Designing a minibinder against a RelE/ParE family toxin

The surface covered by the binder was formed mainly by two helices of the target and a short stretch of strand, with aromatic and aliphatic side chains lying among acidic ones. The target was a RelE/ParE family toxin from a type II toxin-antitoxin system of Alteromonadaceae. Nothing here was measured; every structure and outcome was computed.

Target sequence: MPEFWLSPKAEQDLESIWVYSFEHWGLVKADQYIDSLFSAFNELANSSKLAISCDHIRVGYRFCREGKHVIYFKITDYGITITRILHERMLPSIHL

Starting binder, 64 residues in three helices: MDYAFIKMARIPKRALKRAKKKGKKVSDKKIKEAARYMIKQWEKYPKNNEEIKKMIKELEEILN

Backbone model:
Amino acid sequence: MPEFWLSPKAEQDLESIWVYSFEHWGLVKADQYIDSLFSAFNELANSSKLAISCDHIRVGYRFCREGKHVIYFKITDYGITITRILHERMLPSIHL
Amino acid sequence: MDYAFIKMARIPKRALKRAKKKGKKVSDKKIKEAARYMIKQWEKYPKNNEEIKKMIKELEEILN
């Protein structure tokens, strides 16, 4: 079954997202939001070729929007690797 | 246990440890409240899962 992996930077992105959400919306909403991101990772591992290519910014990358964030990833032999999870207002050319 | 759950559970654990260590905006009281909440949720899992046990011990250190 296809799987997803998280890069070290994507893990740090998730930690920052959780802290921000916890600080501003509390434990329950922070957990729910992380759950939604992980659900999106699973969906992408199973259907990654439907995601939009962002080759114009970084060759081989695809992305998908989830909530207030954009999930960036690459396709691998056994699934996908999540490389970054960036807020929708961040410029991908700077932060990728 | 599903590796996806363990990957997800590591996120708030690491975030709380980092926040405690660096004196981030999150107060010590809130950090401990979050740690207690997570321990309660994770104790529902089988106690023979070594990775869950390790993560609970790390959160308990935050409480001390």
């Amino acid at each position: 079954m296809p799987e997803f992996w998280l890069s070290p930077k994507a893990e740090q992105d998730l930690e920052s997202i959780w802290v921000y959400s916890f600080e501003h919306w509390g434990l329950v909403k922070a957990d729910q939001y992380i759950d939604s991101l992980f659900s999106a990772f699973n969906e992408l591992a199973n259907s990654s070729k439907l995601a939009i290519s962002c080759d114009h910014i970084r060759v081989g990358y695809r992305f998908c929007r989830e909530g207030k964030h954009v999930i960036y990833f690459k396709i691998t032999d056994y699934g996908i690797t999540i490389t970054r999870i960036l807020h929708e207002r961040m410029l991908p050319s700077i932060h990728l | 246990m599903d590796y996806a759950f363990i990957k997800m559970a590591r996120i708030p654990k690491r975030a709380l440890k980092r926040a405690k260590k660096k004196g981030k905006k999150v107060s010590d009281k809130k950090i401990k409240e979050a740690a207690r909440y997570m321990i309660k949720q994770w104790e529902k899992y089988p106690k023979n899962n070594e990775e869950i046990k390790k993560m609970i011990k790390e959160l308990e250190e935050i409480l001390n």

Each mutant was made from the best design so far, called the parent, and compared with it.

The first swap, I11L, changed an isoleucine in binder helix 1 that lay against target Leu14, Glu15 and Phe38. The mutant was predicted to bind far less avidly than the parent and was dropped. It could not be placed reliably on the target. Since the two side chains are isomers, this patch probably discriminated by shape.

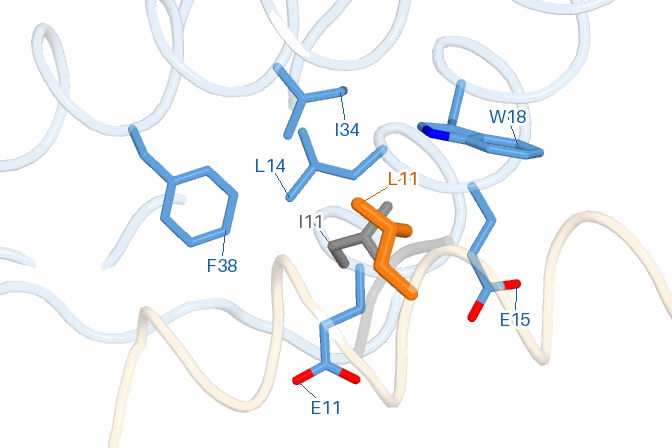
I11L near target Leu14, Glu15 and Phe38, with the old side chain gray, the new one orange and target residues blue. Throughout, dashed lines are the polar contacts of just the one model drawn; the text counts only contacts that most of the models share.

Y3R/M8Q replaced two residues of binder helix 1: Tyr3, which had no stable contact, and Met8, which touched target Ile34, Asp35 and Phe38. Together the swaps improved the predicted affinity, and the mutant became the parent. Binder Arg3 found no steady partner, while Gln8 kept the methionine's contacts and added a hydrogen bond to target Asp35. That bond plausibly helped, though neither swap was tested alone.

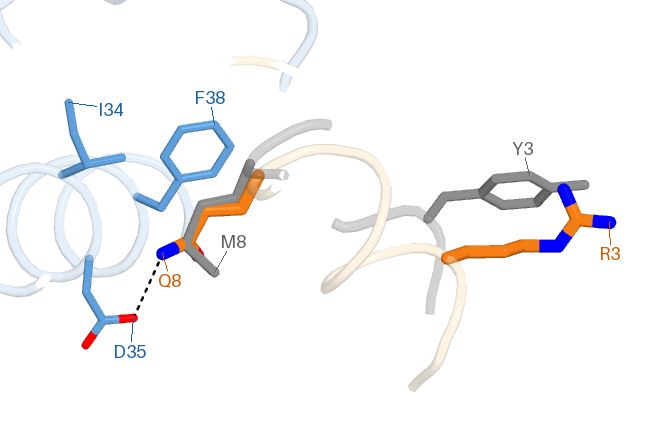
Y3R/M8Q with target Ile34, Asp35 and Phe38.

A15E/L16P altered binder Ala15, which touched target Glu15 and Trp18, and binder Leu16, which met the same tryptophan. The binder showed a large loss in computed affinity, and the parent stayed. No trustworthy complex emerged. Proline may have broken helix 1, and the new glutamate may have been crowded or repelled by target Glu15.

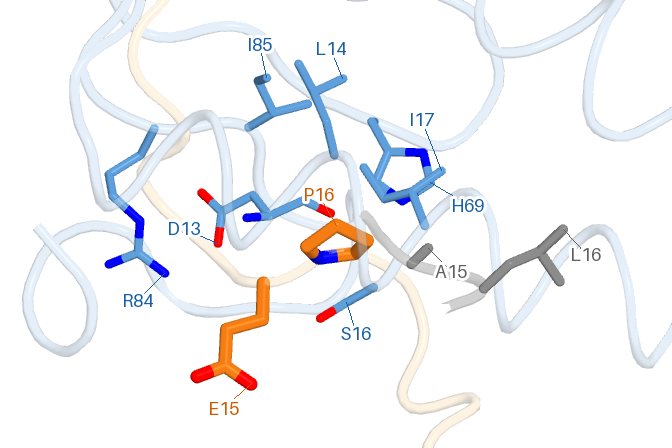
A15E/L16P laid onto the parent's pose, with target Asp13, Leu14, Ser16 and Ile17.

K22R exchanged a lysine late in binder helix 1 that had no lasting contact with the target. Adding it was expected to make binding no different, and it was not kept. The arginine held the same charge and likewise found no partner.

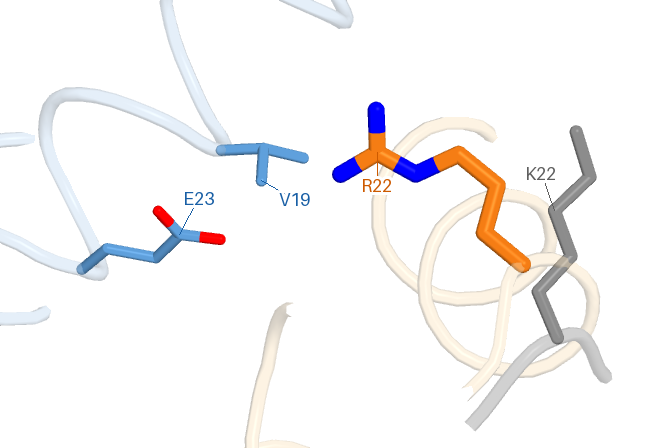
K22R near target Val19 and Glu23.

K54E reversed the charge of Lys54, which lay away from the target in binder helix 3. This mutant was predicted to bind about as well as the parent and was set aside. The glutamate also made no contact, presumably being too distant to matter.

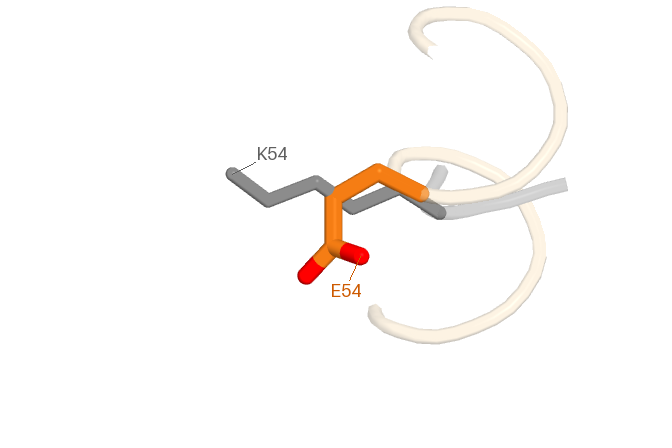
K54E, with no target residue close enough to draw.

Q8S/Y37F shortened binder Gln8, which touched target Ile34, Asp35 and Phe38, and took the hydroxyl from Tyr37 in binder helix 2, beside target Leu27. The pair compromised the modelled affinity and was discarded. Binder Phe37 still met target Leu27. The serine kept the hydrogen bond to target Asp35 and the contact with Phe38 but no longer reached Ile34, which binder Ile11 now touched. Glutamine's length may therefore have mattered alongside its polarity, although Y37F could have contributed.

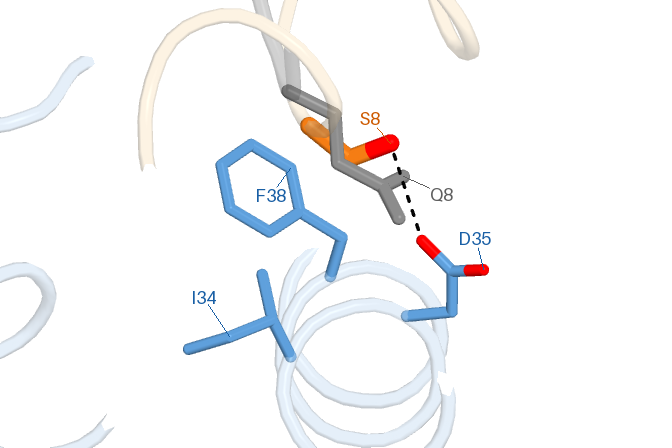
Q8S with target Ile34, Asp35 and Phe38.

R18S/Y37S removed binder Arg18, salt-bridged from helix 1 to target Glu15, and the binder ring resting on target Leu27. Computed affinity was on a par with that of the parent, which remained in place. Binder Ser18 had no steady contact and Ser37 only grazed target Leu27, suggesting that neither original interaction was essential in this parent.

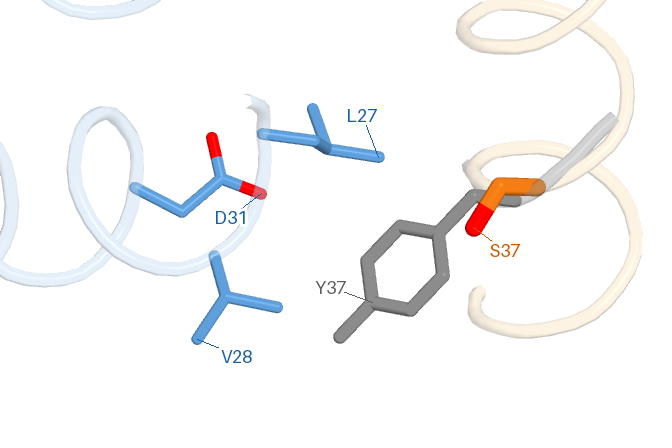
Y37S with target Leu27, Val28 and Asp31.

K7V/L16F changed binder Lys7, which hydrogen-bonded to the backbone of target Phe4 and leaned on Phe4 and Phe38, and binder Leu16, next to target Trp18. The swaps were expected to weaken binding and were not retained. The valine touched only target Phe38, while the phenylalanine reached target Trp18 and Phe22. Binder Arg3 took over the backbone bond, and binder Met38 lost target Trp18. Either the shorter side chain at position 7 or the bulkier one at 16 could have been responsible.

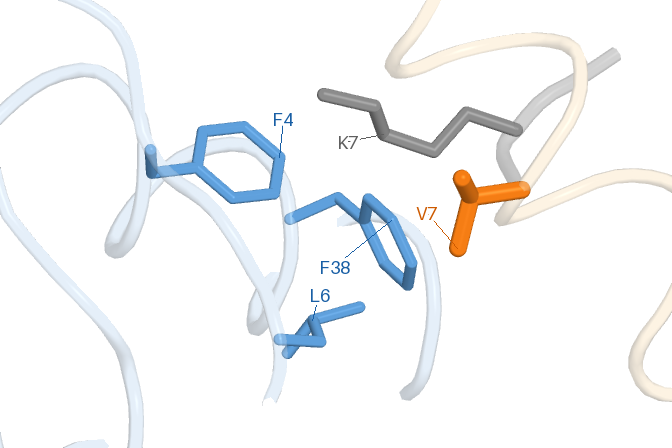
K7V with target Phe4, Leu6 and Phe38.

L16I moved the branch point of the binder leucine lying on target Trp18. The mutant was predicted to bind more avidly than the parent and replaced it. The isoleucine touched the same tryptophan, but contacts shifted along binder helix 2: Tyr37 gained target Val28 and Asp31, while binder Ala34 lost target Leu27 and binder Met38 lost target Trp18. These exchanges did not clearly explain the gain.

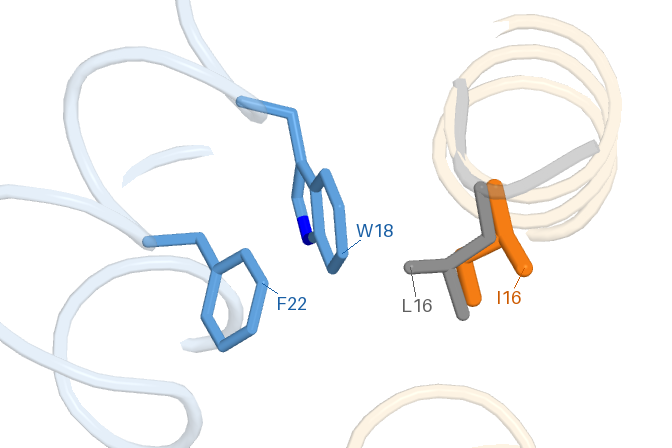
L16I with target Trp18 and Phe22.

Q8F/I11M replaced binder Gln8, the partner of target Asp35, and binder Ile11, seated on target Leu14; both also touched target Phe38. These swaps severely compromised the predicted affinity and were abandoned. No dependable binding mode was found. A lost hydrogen bond, an oversized ring or a poorly fitting methionine were all possible causes.

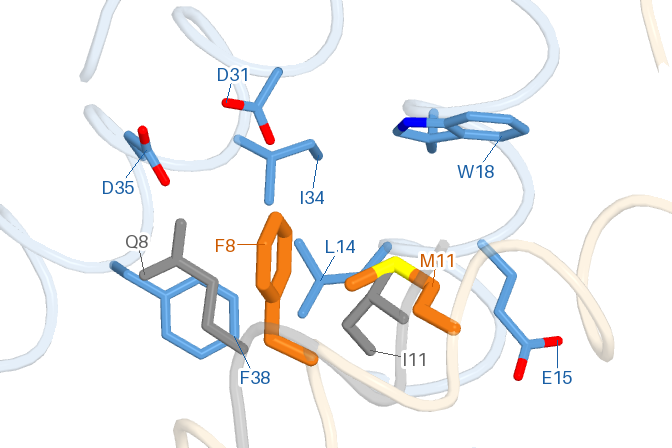
Q8F/I11M with target Leu14, Ile34, Asp35 and Phe38.

K7R/Q8L changed the binder residues that hydrogen-bonded to the target's Phe4 backbone and Asp35, respectively. The binder showed a steep loss in modelled affinity, so the parent stood. Binder Arg7 formed salt bridges with target Asp31 and Asp35 instead of holding the strand, and binder Leu8 had no stable contact. The new charge pairs apparently could not make up for the lost interactions.

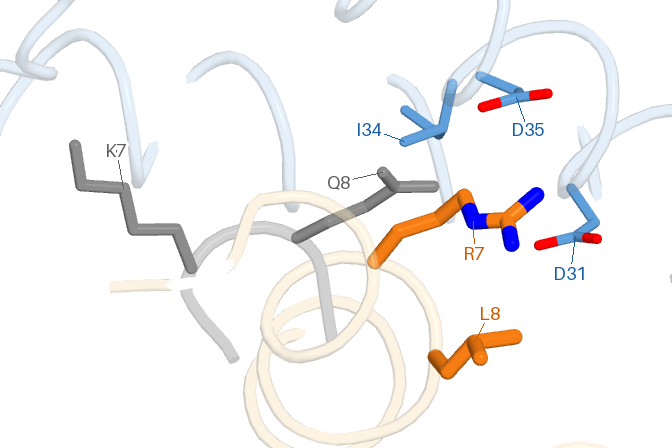
K7R/Q8L with target Asp31, Ile34 and Asp35, the parent laid onto the new pose.

K22R/Q41K combined the earlier swap at binder Lys22, still without a partner, with one at Gln41 in binder helix 2, which just brushed target Asp31. The pair was expected to tighten binding, and both swaps were carried forward. Binder Lys41 formed salt bridges with target Asp31 and Asp35, and binder Met38 settled against target Trp18 and Asp31. Because K22R had been neutral alone and again made no steady contact, the gain probably came from placing a positive charge beside the two aspartates.

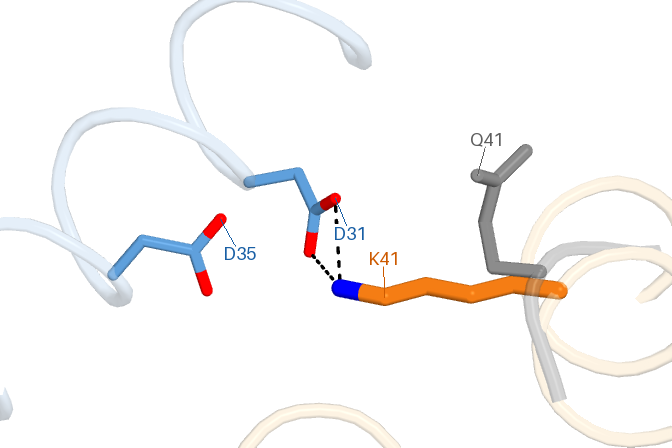
Q41K with target Asp31 and Asp35.

I11Q/E33L altered binder Ile11, against target Leu14, Glu15 and Phe38, and Glu33 in binder helix 2, which scarcely reached target Leu27. The mutant was predicted to bind much less avidly than the parent and was rejected. Its position on the target was uncertain. Burying an amide among nonpolar groups was probably costly, and every replacement of Ile11 had accompanied a large loss, although only I11L was tested alone.

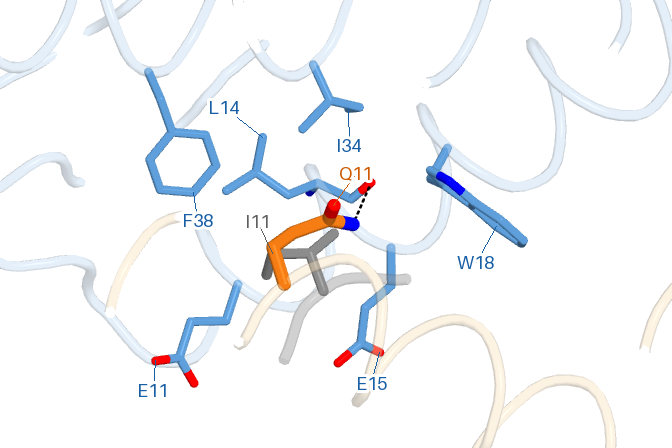
I11Q with target Leu14, Glu15, Ile34 and Phe38.

A15G/M38Y trimmed binder Ala15, beside target Glu15 and Trp18, and enlarged Met38 of binder helix 2, which touched target Trp18 and Asp31. The swaps improved the computed affinity, giving a new parent. Binder Tyr38 hydrogen-bonded to target Trp18 and Asp31 and packed against both and Leu27. Binder Gly15 made only glancing contact, binder Ile11 traded target Glu15 for Ile34, and binder Arg18 gained a hydrogen bond to target Ser16. A ring tipped with a hydroxyl seemed well suited to this partly polar site, and glycine may have made room, but their contributions were not separated.

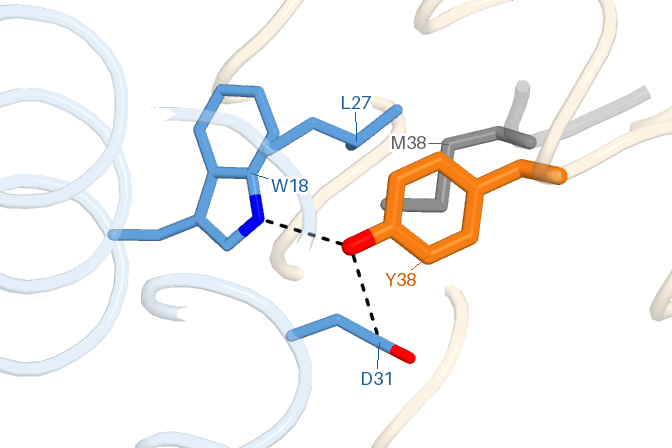
M38Y with target Trp18, Leu27 and Asp31.

I16L/K25Y restored leucine at the binder position facing target Trp18 and replaced Lys25, a binder loop residue lying on target Glu23. Predicted affinity was level with that of the parent, which was kept. The leucine touched target Trp18 and Phe22, and the tyrosine stayed on Glu23. Isoleucine's earlier advantage may have depended on its surroundings, or the loop swap may have offset its loss.

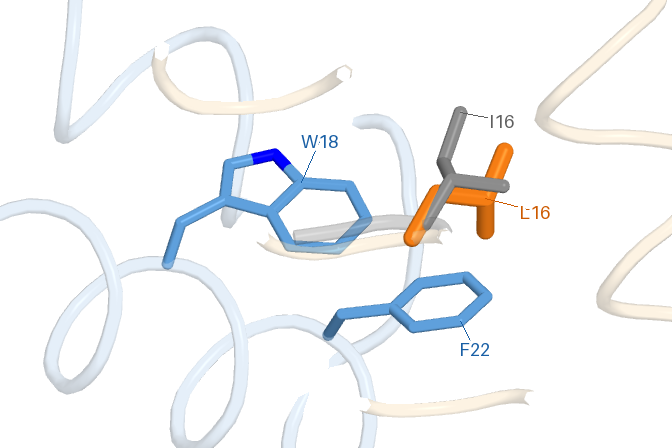
I16L with target Trp18 and Phe22.

R22I/K25E removed binder Arg22, by now salt-bridged to target Glu23, and reversed the charge of binder Lys25 beside that same glutamate. The swaps were expected to leave binding much the same and were not adopted. The bridge disappeared, and binder Glu25 still touched target Glu23. Charge pairing at this edge seemed to count for little, perhaps because water screened it.

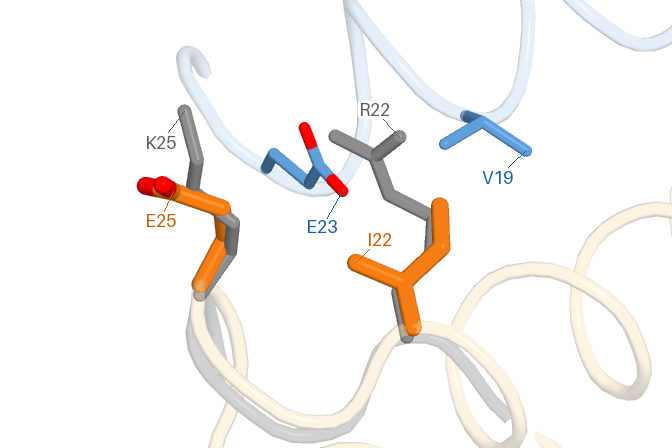
R22I/K25E with target Val19 and Glu23.

K17Q/K25Y changed Lys17 in binder helix 1, which had no steady contact, and again binder Lys25, next to target Glu23. This mutant was predicted to bind about as well as the parent and did not displace it. The glutamine stayed free and the tyrosine kept the loop's contact, again suggesting tolerant positions.

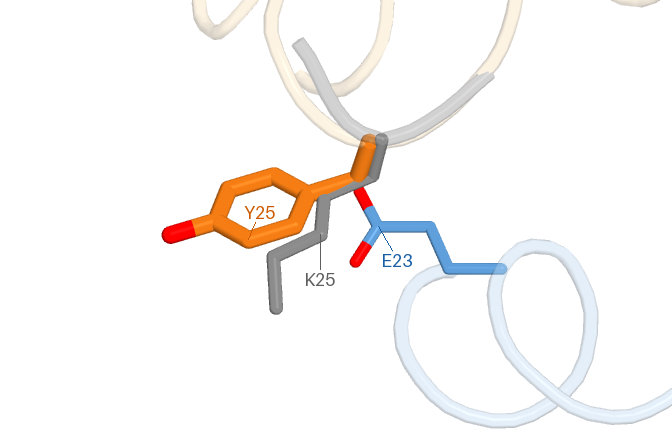
K25Y with target Glu23.

The best design overall was the one produced by A15G/M38Y, which carried Y3R/M8Q/A15G/L16I/K22R/M38Y/Q41K in all. It was predicted to bind far better than the starting binder, with a confidently modelled interface.

Final sequence: MDRAFIKQARIPKRGIKRAKKRGKKVSDKKIKEAARYYIKKWEKYPKNNEEIKKMIKELEEILN

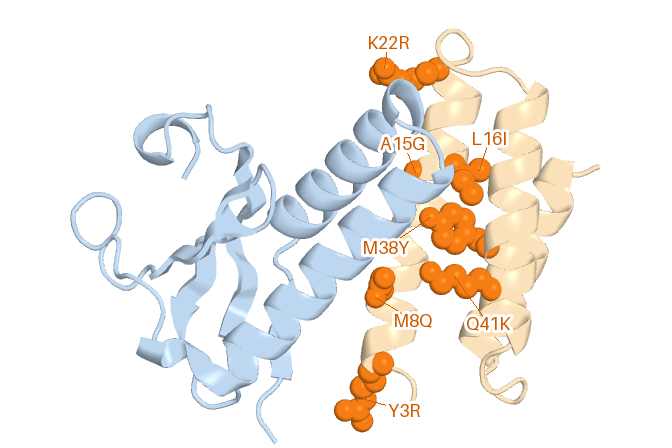
The final complex, with the target pale blue, the binder pale orange and side chains that differ from the start as orange spheres.

In binder helix 1, the predictions favored isoleucine at position 11, fitted against target Leu14, Ile34 and Phe38. They also favored designs with lysine at 7 to hold the backbone of target Phe4, and glutamine at 8 to pack while bonding to target Asp35. Near target Trp18, the preferred binders had a very small residue at 15 and a branched aliphatic one at 16. In binder helix 2, they had tyrosine at 38, introduced together with glycine at 15, to link target Trp18 and Asp31, and lysine at 41 to pair with target Asp31.

Binder positions 17, 22, 25 and 54 tolerated the swaps tried, as did 18 and 37 when changed together to serine. The predictions argued most directly against replacing binder Ile11, even with leucine. On the evidence of paired swaps, they also disfavored replacing binder Lys7, putting serine, leucine or phenylalanine at 8, and combining glutamate at 15 with proline at 16.